How does a binder grip a surface made mostly of β-strands and lined with polar and acidic side chains? This site on immunodominant antigen B from Staphylococcus poses that problem: each polar group that becomes buried gives up water and needs a new partner. Our binder is a nanobody. All structures and binding outcomes here come from computation, and none has been measured.

Target: MKKVIAATGVTLTLALSASVLPANNDAGNEAHAATQPYYNYTGYTANDSSFFVDPNFVRAVKYHNVTFNGYKIQGQHQAVPNSTKNIQVYDQLIAINKETNNAVSASFPINQGQISREAIENAYGTDYEFASEKNSKDTGMMTYEFDGSTVNIEIYHNMADSATIT

Starting nanobody: EVQLLESGGGEVQPGGSLRLSCAASGFTYGQGHMSWYRQAPGKQREWVSVIFFNGHAGYAESVKGRFTISRDNAKNTLYLQMSSLRAEDTAVYYCAKFYSVSGGGLKQYWGQGTLVTVKP

Predicted starting complex, target first:
């Protein structure tokens, strides 16, 4: 309980609320933080993966403003060689650009049976590519492209198994 | 550059064991599932096994109970532990990774293959 109270879920929820409705001290800064969604996730993803389809998380992904356990996912820099190293934090793998030390991507498990393909479509939309090794309709990879953000979701029997945010 | 490099093939007696490895590099880490395929002389390439990032694994019926797929996500390495090998397992074994790229489309990357021969 205390480890869970390290406020992983509460912190993430409050941070999302703060990003949408900035404090009253923004009276003089009309377009300030209120228009910049963000999501700061801490802890294991496989214990409860409900964040993945939370509208606040989805907006932060599309805005390129997601942080996992202190690593802001900045994607791949086109002009820099694609050389990365991996670090494991909780149950996630963070790819780090060796030249810039920026986080390129986070790959993480999804709680088995928690999030259906339909729930993903409701949260992320239907504009995705699906591919499978055996022409399967229910097992393969969903890929979303959002203005420089990529979300890859491994689907097993129409349920999310894992995801990668780049 | 994206690379998949298989190793661990060789000759073995019926009933024997081998462990295949596939070192993957150049990918954006963590994307996609990884698979083993094989191609016997004169045959079409056939799927053998798949493993997802979260550890879910699938097997062709012909290898269930004899082969075990695994991956080490931190080392970006795929394994195939083969046991109770039979003559029909003789083939070139290929590592494959499905990987979605920016701009759409699935890309399937293949290794060069490693030969497994089960002697009579």
């Amino acid at each position: 309980m205390k480890k869970v109270i390290a406020a992983t879920g509460v912190t993430l929820t409050l941070a999302l609320s703060a990003s949408v409705l900035p404090a009253n001290n923004d009276a003089g800064n009309e377009a300030h933080a209120a228009t910049q969604p963000y999501y700061n996730y801490t802890g294991y993803t496989a214990n409860d993966s409900s964040f993945f389809v939370d509208p606040n998380f989805v907006r932060a992904v599309k805005y390129h403003n997601v942080t996992f356990n202190g690593y802001k996912i900045q994607g791949q820099h086109q002009a820099v060689p694609n050389s990365t190293k991996n670090i494991q934090v909780y149950d996630q793998l963070i790819a780090i650009n060796k030249e810039t030390n920026n986080a390129v991507s986070a790959s993480f498990p999804i709680n088995q049976g928690q999030i259906s393909r339909e729930a993903i479509e409701n949260a992320y939309g239907t504009d995705y590519e699906f591919a499978s090794e055996k022409n399967s309709k229910d097992t393969g990879m969903m890929t979303y492209e959002f203005d420089g953000s990529t979300v890859n979701i491994e689907i097993y029997h129409n349920m999310a198994d894992s995801a990668t945010i780049t | 550059e994206v690379q998949l490099l298989e190793s661990g093939g060789g000759e073995v007696q019926p009933g024997g064991s081998l462990r295949l490895s596939c070192a993957a590099s150049g990918f954006t880490y963590g994307q996609g599932h990884m698979s083993w395929y094989r191609q016997a002389p004169g045959k079409q390439r056939e799927w053998v096994s798949v493993i997802f990032f979260n550890g879910h694994a699938g097997y062709a019926e012909s290898v269930k109970g004899r082969f075990t797929i695994s991956r080490d996500n931190a080392k970006n390495t795929l394994y195939l532990q083969m046991s109770s090998l039979r003559a029909e397992d003789t083939a070139v074994y290929y590592c494959a990774k499905f990987y979605s790229v920016s701009g759409g489309g699935l890309k399937q990357y293949w290794g060069q293959g490693t030969l497994v021969t089960v002697k009579p």

Numbering runs sequentially along each chain, without an antibody scheme. Target residues are marked as such, and all others are the binder's. Each variant is built on and compared with the template, the best design so far.

## Positions 30 and 56

With G to H at position 30 and H to Y at position 56, the binder is predicted to be much looser than the starting template. In the template, the backbone of G30 in CDR1 hydrogen-bonds to target T164, while H56 in CDR2 bonds to target Q112 and D161. Larger side chains may fit badly, but the variant cannot be reliably placed.

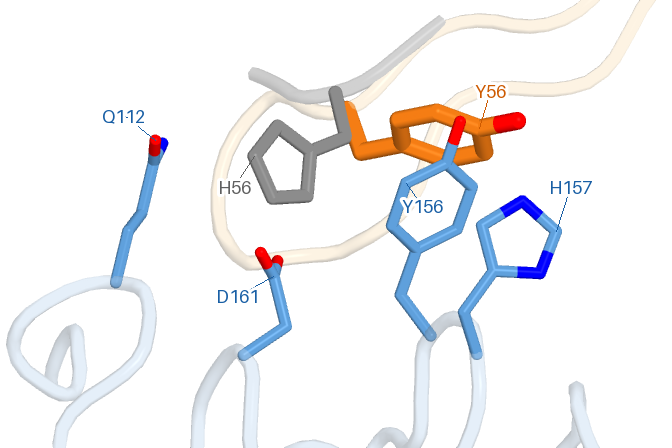
H to Y at position 56, overlaid on the template's pose, with the old side chain gray, the new one orange and target Q112, Y156 and D161 blue. Each close-up shows one of several predicted models, with close polar atoms joined by dashes; the discussion ignores those that don't recur across predictions.

## Positions 52 and 54

Think of F to Q at position 52 plus N to M at position 54 as a predicted upgrade. In CDR2, F52 rests against target T139, E154 and Y156. Q52 retains target E154 and hydrogen-bonds to the backbone of target I155, which phenylalanine cannot do. M54 still lies against target P109 and D161 but lacks the asparagine's hydrogen bonds, and H56 loses target Q112. The new bond may help offset these losses, and both substitutions enter the template.

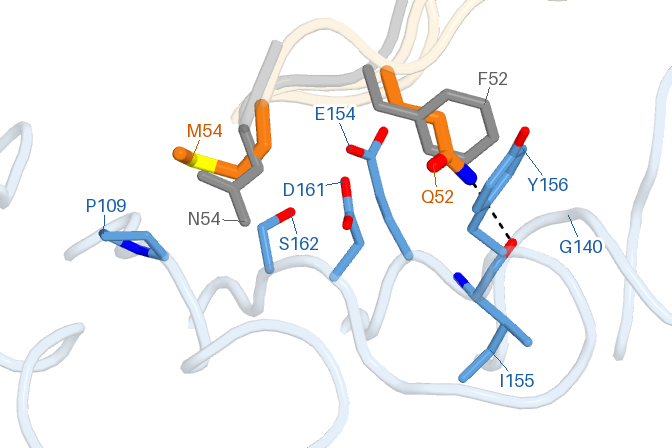
F to Q at position 52 and N to M at position 54, with target P109, E154, I155 and D161.

## Positions 28 and 53

T to L at position 28 and F to D at position 53 are expected to render the binder far less potent. T28 touches target Q76 and bonds to target N82, while F53 nestles against target L93, S107, F108 and S162. No dependable pose emerges, plausibly because aspartate puts charge into a partly greasy patch.

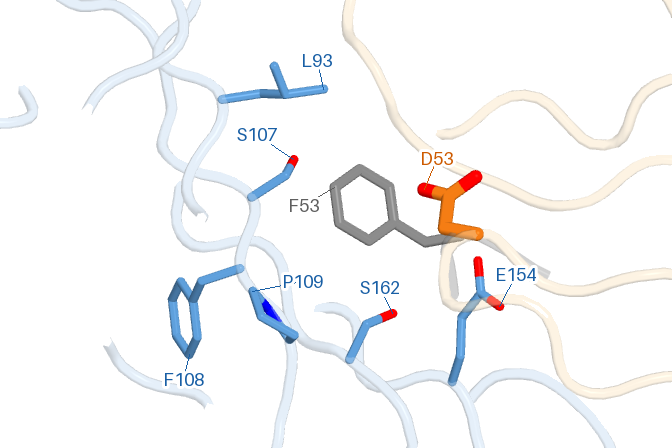
F to D at position 53, with target L93, S107, F108 and S162.

## Positions 27 and 35

Due to F to T at position 27 and S to R at position 35, the modelled interaction is severely undermined. The F27 backbone bonds to target T84, and S35 to target E133. Arginine complements glutamate in charge but may be too long here, though the variant's placement is too uncertain to tell.

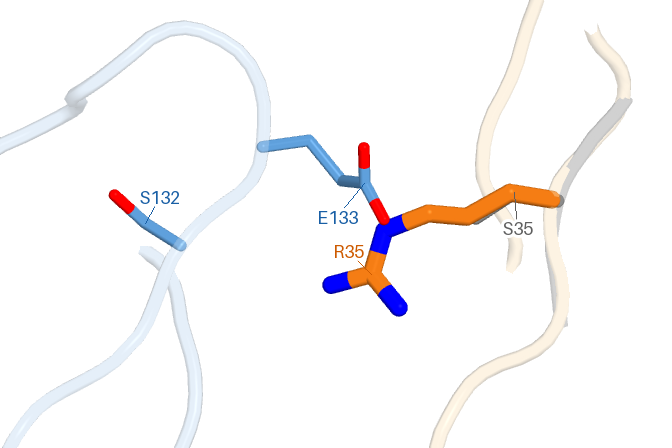
S to R at position 35, overlaid on the template's pose, with target S132 and E133.

## Positions 52 and 103

Q to N at position 52 with G to Y at position 103 is a large predicted loss. The model finds no convincing arrangement. The shorter amide may miss the backbone of target I155, or tyrosine may crowd CDR3 where glycine only grazes target E145.

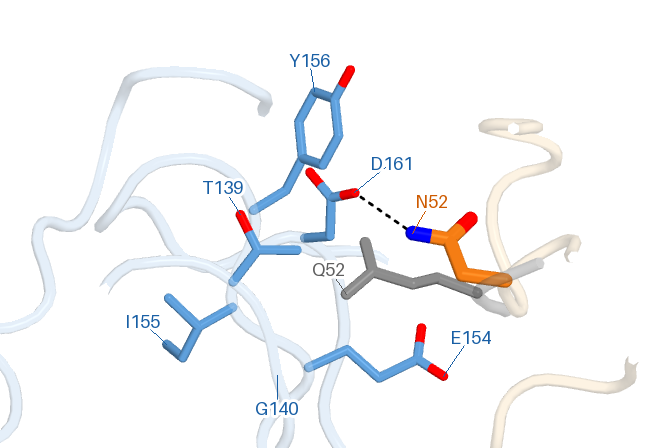
Q to N at position 52, with target E154 and I155.

## Positions 31 and 101

With Q to Y at position 31 and V to P at position 101, predicted binding improves greatly. Direct contacts do not explain this: residue 31 still meets target S107, and residue 101 still skims target E145. Elsewhere, H33 gains target A131 and L106 gains packing and a backbone bond with target E129, while F53 loses target F108 and F98 loses target E133. Proline may favor a useful CDR3 shape. Both substitutions are carried forward.

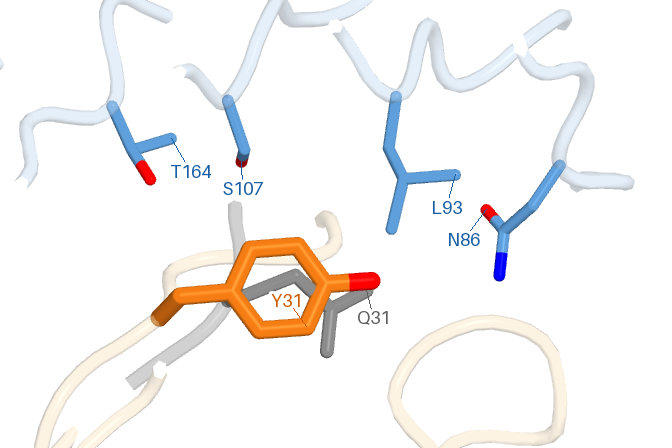
Q to Y at position 31, with target L93, S107 and T164.

## Positions 27 and 32

F to W at position 27 and G to D at position 32 give a much looser predicted binder. W27 loses a faint contact with target T84. Where glycine scarcely meets the target, D32 presses against target E154, and the like charges probably repel.

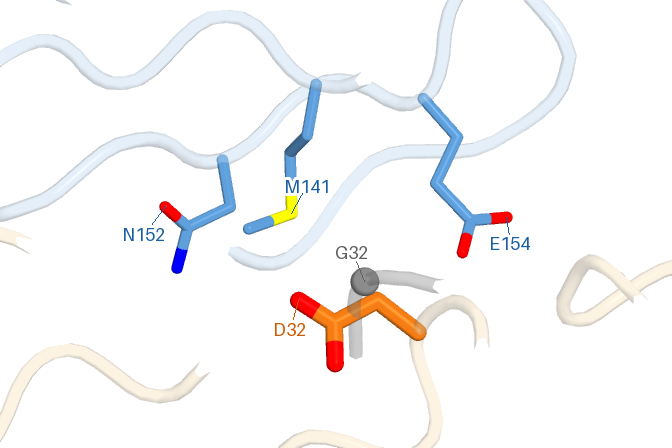
G to D at position 32, with target M141, N152 and E154.

## Positions 99 and 108

Think of Y to R at position 99 plus Q to R at position 108 as a steep predicted downgrade. Both original CDR3 residues make only marginal contact. R99 finds no stable partner, while R108 forms a salt bridge with target E133. However, the pose shifts and W47 and V50 lose their packing on that glutamate, which may outweigh the bridge.

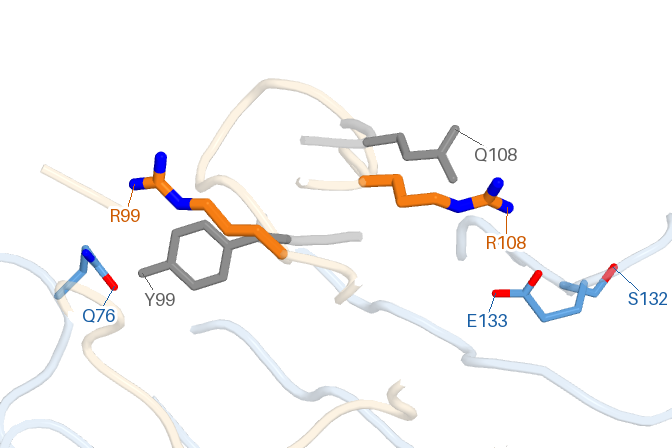
Y to R at position 99 and Q to R at position 108, with target Q76 and E133.

## Positions 31 and 108

Y to W at position 31 and Q to N at position 108 are expected to make binding much less potent. The larger ring trades target S107 for target L93, and N108 loses a light touch on target E133. Packing of Y37 on target E133 and L106 on target E129 also goes, suggesting a wider disturbance.

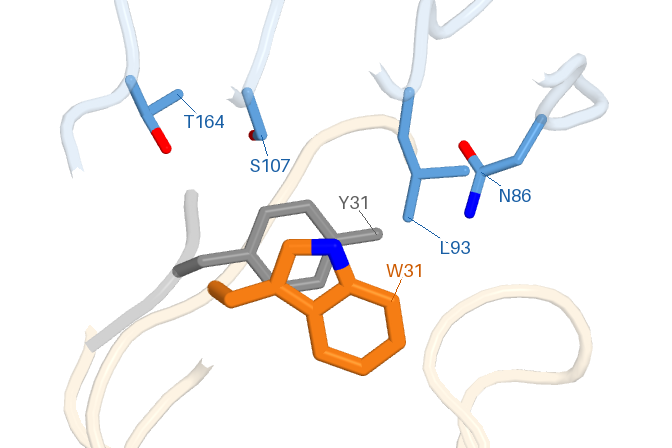
Y to W at position 31, with target L93 and S107.

## Positions 31 and 105

Due to Y to Q at position 31 and G to K at position 105, the computed interaction is reinforced. Tyrosine leans on target S107, whereas glutamine now fits against target N152, S162, A163 and T164, hydrogen-bonding to that serine and threonine. Its amide seems well suited to their hydroxyls, although Q31 lacked these bonds in earlier templates, so context appears to matter. K105, like glycine, only brushes target E129, and the S100 backbone gains a bond to target Q76. This becomes the template.

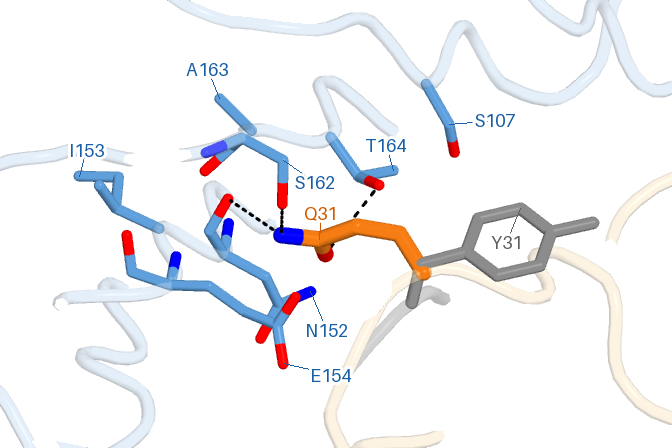
Y to Q at position 31, with target N152, S162, A163 and T164.

## Positions 31 and 101 again

Q to I at position 31 with P to S at position 101 is a heavy predicted loss. Isoleucine cannot make glutamine's side-chain hydrogen bonds and hardly reaches target S107 and T164. S101 loses proline's faint contact with target Q76 and may loosen CDR3, where S100 no longer bonds to that residue.

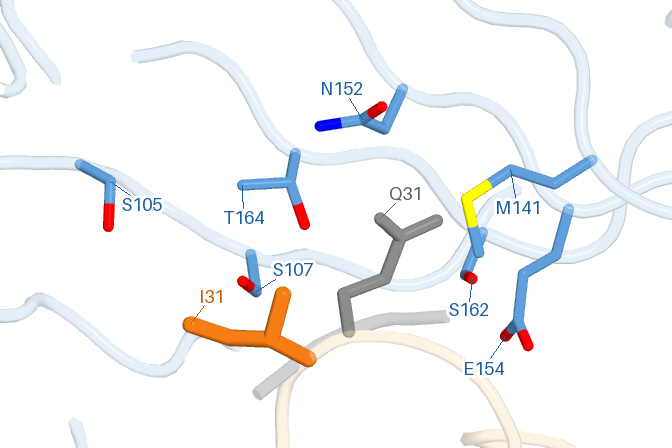
Q to I at position 31, with target S107, S162 and T164.

## Positions 52 and 106

With Q to F at position 52 and L to P at position 106, modelled binding weakens sharply. F52 covers more surface but forfeits the bond to target I155. P106 meets target A131 and M141 in place of target E129 and loses the backbone bond there, perhaps because proline has no amide hydrogen.

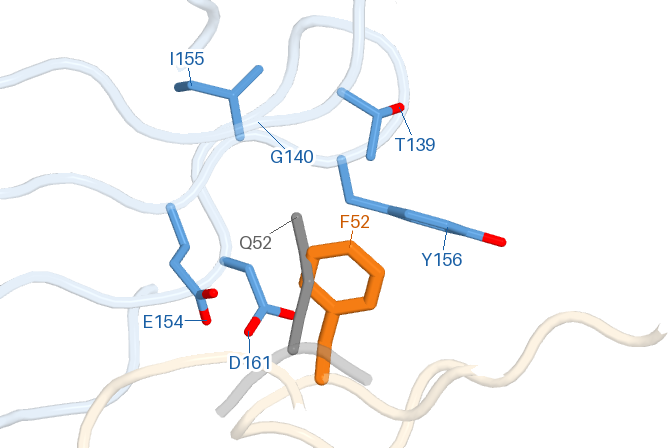
Q to F at position 52, with target T139, E154, I155 and Y156.

## Positions 29 and 104

Y to R at position 29 and G to D at position 104 leave the binder far looser in prediction. R29 preserves tyrosine's hydrogen bond to target N152 and adds one to target T166. D104 remains on the fringe of target E145, but S100 and S102 lose their backbone bonds to target Q76. Replacing a flexible glycine may distort CDR3.

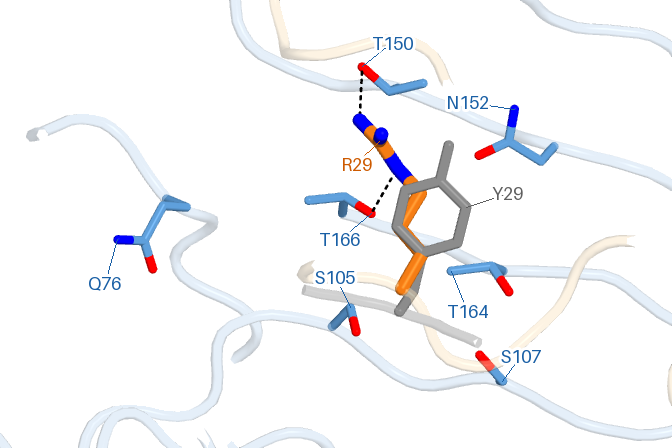
Y to R at position 29, with target N152, T164 and T166.

## Positions 100 and 105

Think of S to L at position 100 plus K to R at position 105 as a major computed downgrade. L100 rests on target T143, and R105 turns a glancing contact with target E129 into a salt bridge. These gains apparently fail to repay the backbone bonds lost from residues 100 and 102 to target Q76 and from A74 to target N86.

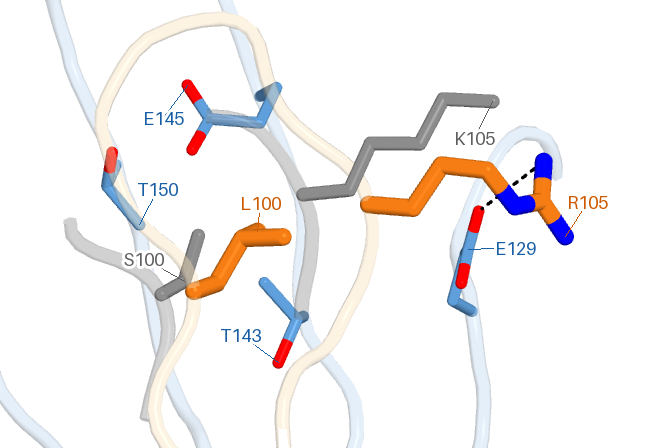
S to L at position 100 and K to R at position 105, with target E129 and T143.

## Positions 31 and 106

Q to K at position 31 and L to V at position 106 are predicted to cut binding potency substantially. V106 keeps leucine's contacts with target E129 and adds target T143. Lysine is the likelier cause, since it turns to target L93 and S107 and abandons the bonds to target S162 and T164.

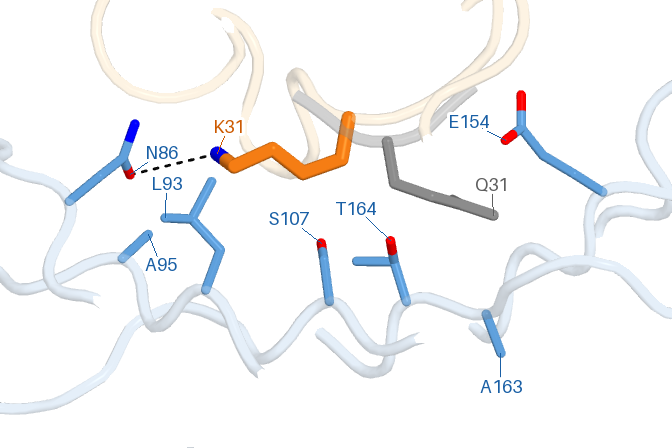
Q to K at position 31, with target L93, S107 and T164.

## Positions 33 and 108

Due to H to T at position 33 and Q to Y at position 108, the predicted interaction is badly undermined. T33 still bonds to target E154 but lacks histidine's packing on target A131. Y108 hydrogen-bonds to target E133, which glutamine only grazes. The cost may lie partly in CDR3, where S100 and S102 lose their bonds to target Q76.

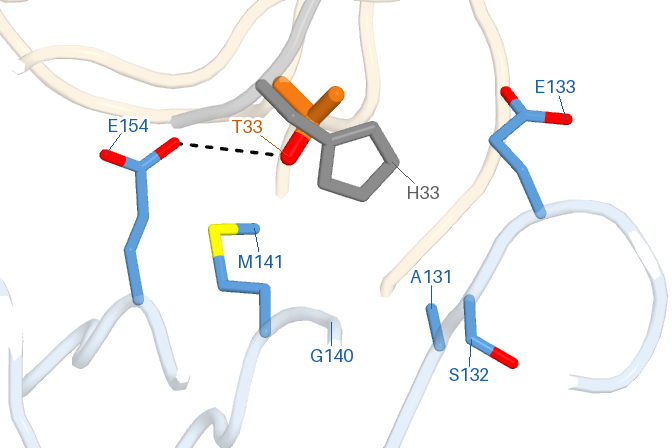
H to T at position 33, with target A131, E133 and E154.

## What this target favors

The top-ranked design carries Q52, M54, P101 and K105, with Q31 as at the start. Its interface is confidently modelled, and it is predicted to bind far better than the starting nanobody.

Final nanobody: EVQLLESGGGEVQPGGSLRLSCAASGFTYGQGHMSWYRQAPGKQREWVSVIQFMGHAGYAESVKGRFTISRDNAKNTLYLQMSSLRAEDTAVYYCAKFYSPSGGKLKQYWGQGTLVTVKP

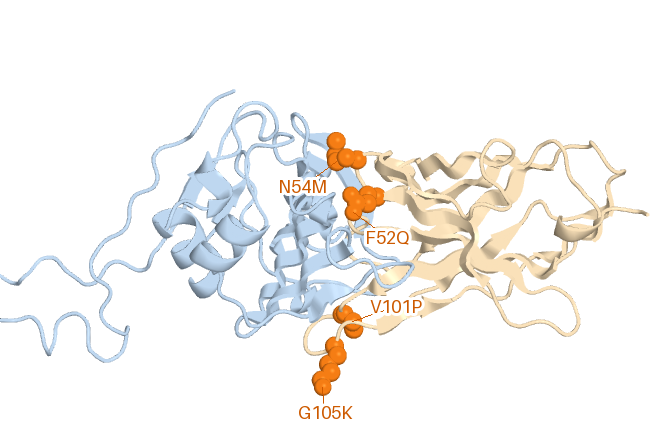
The final complex, with the target pale blue, the binder pale orange and side chains that differ from the start as orange spheres.

Because substitutions come in pairs, preferences at single positions are inferences. The predictions favor glutamine at 31 and 52, with the reach to hydrogen-bond to the target's strands. They favor an aromatic ring at 53 against target L93, methionine at 54 against target P109, and histidines at 33 and 56. Target E133 is held by a small hydroxyl side chain at 35, together with Y37, W47 and V50. In CDR3, they favor a loop containing P101 that offers backbone bonds to target Q76 and E129.

The predictions disfavor acidic residues at 32 and 53, bulk at 35, and salt bridges gained at the expense of existing packing or backbone hydrogen bonds.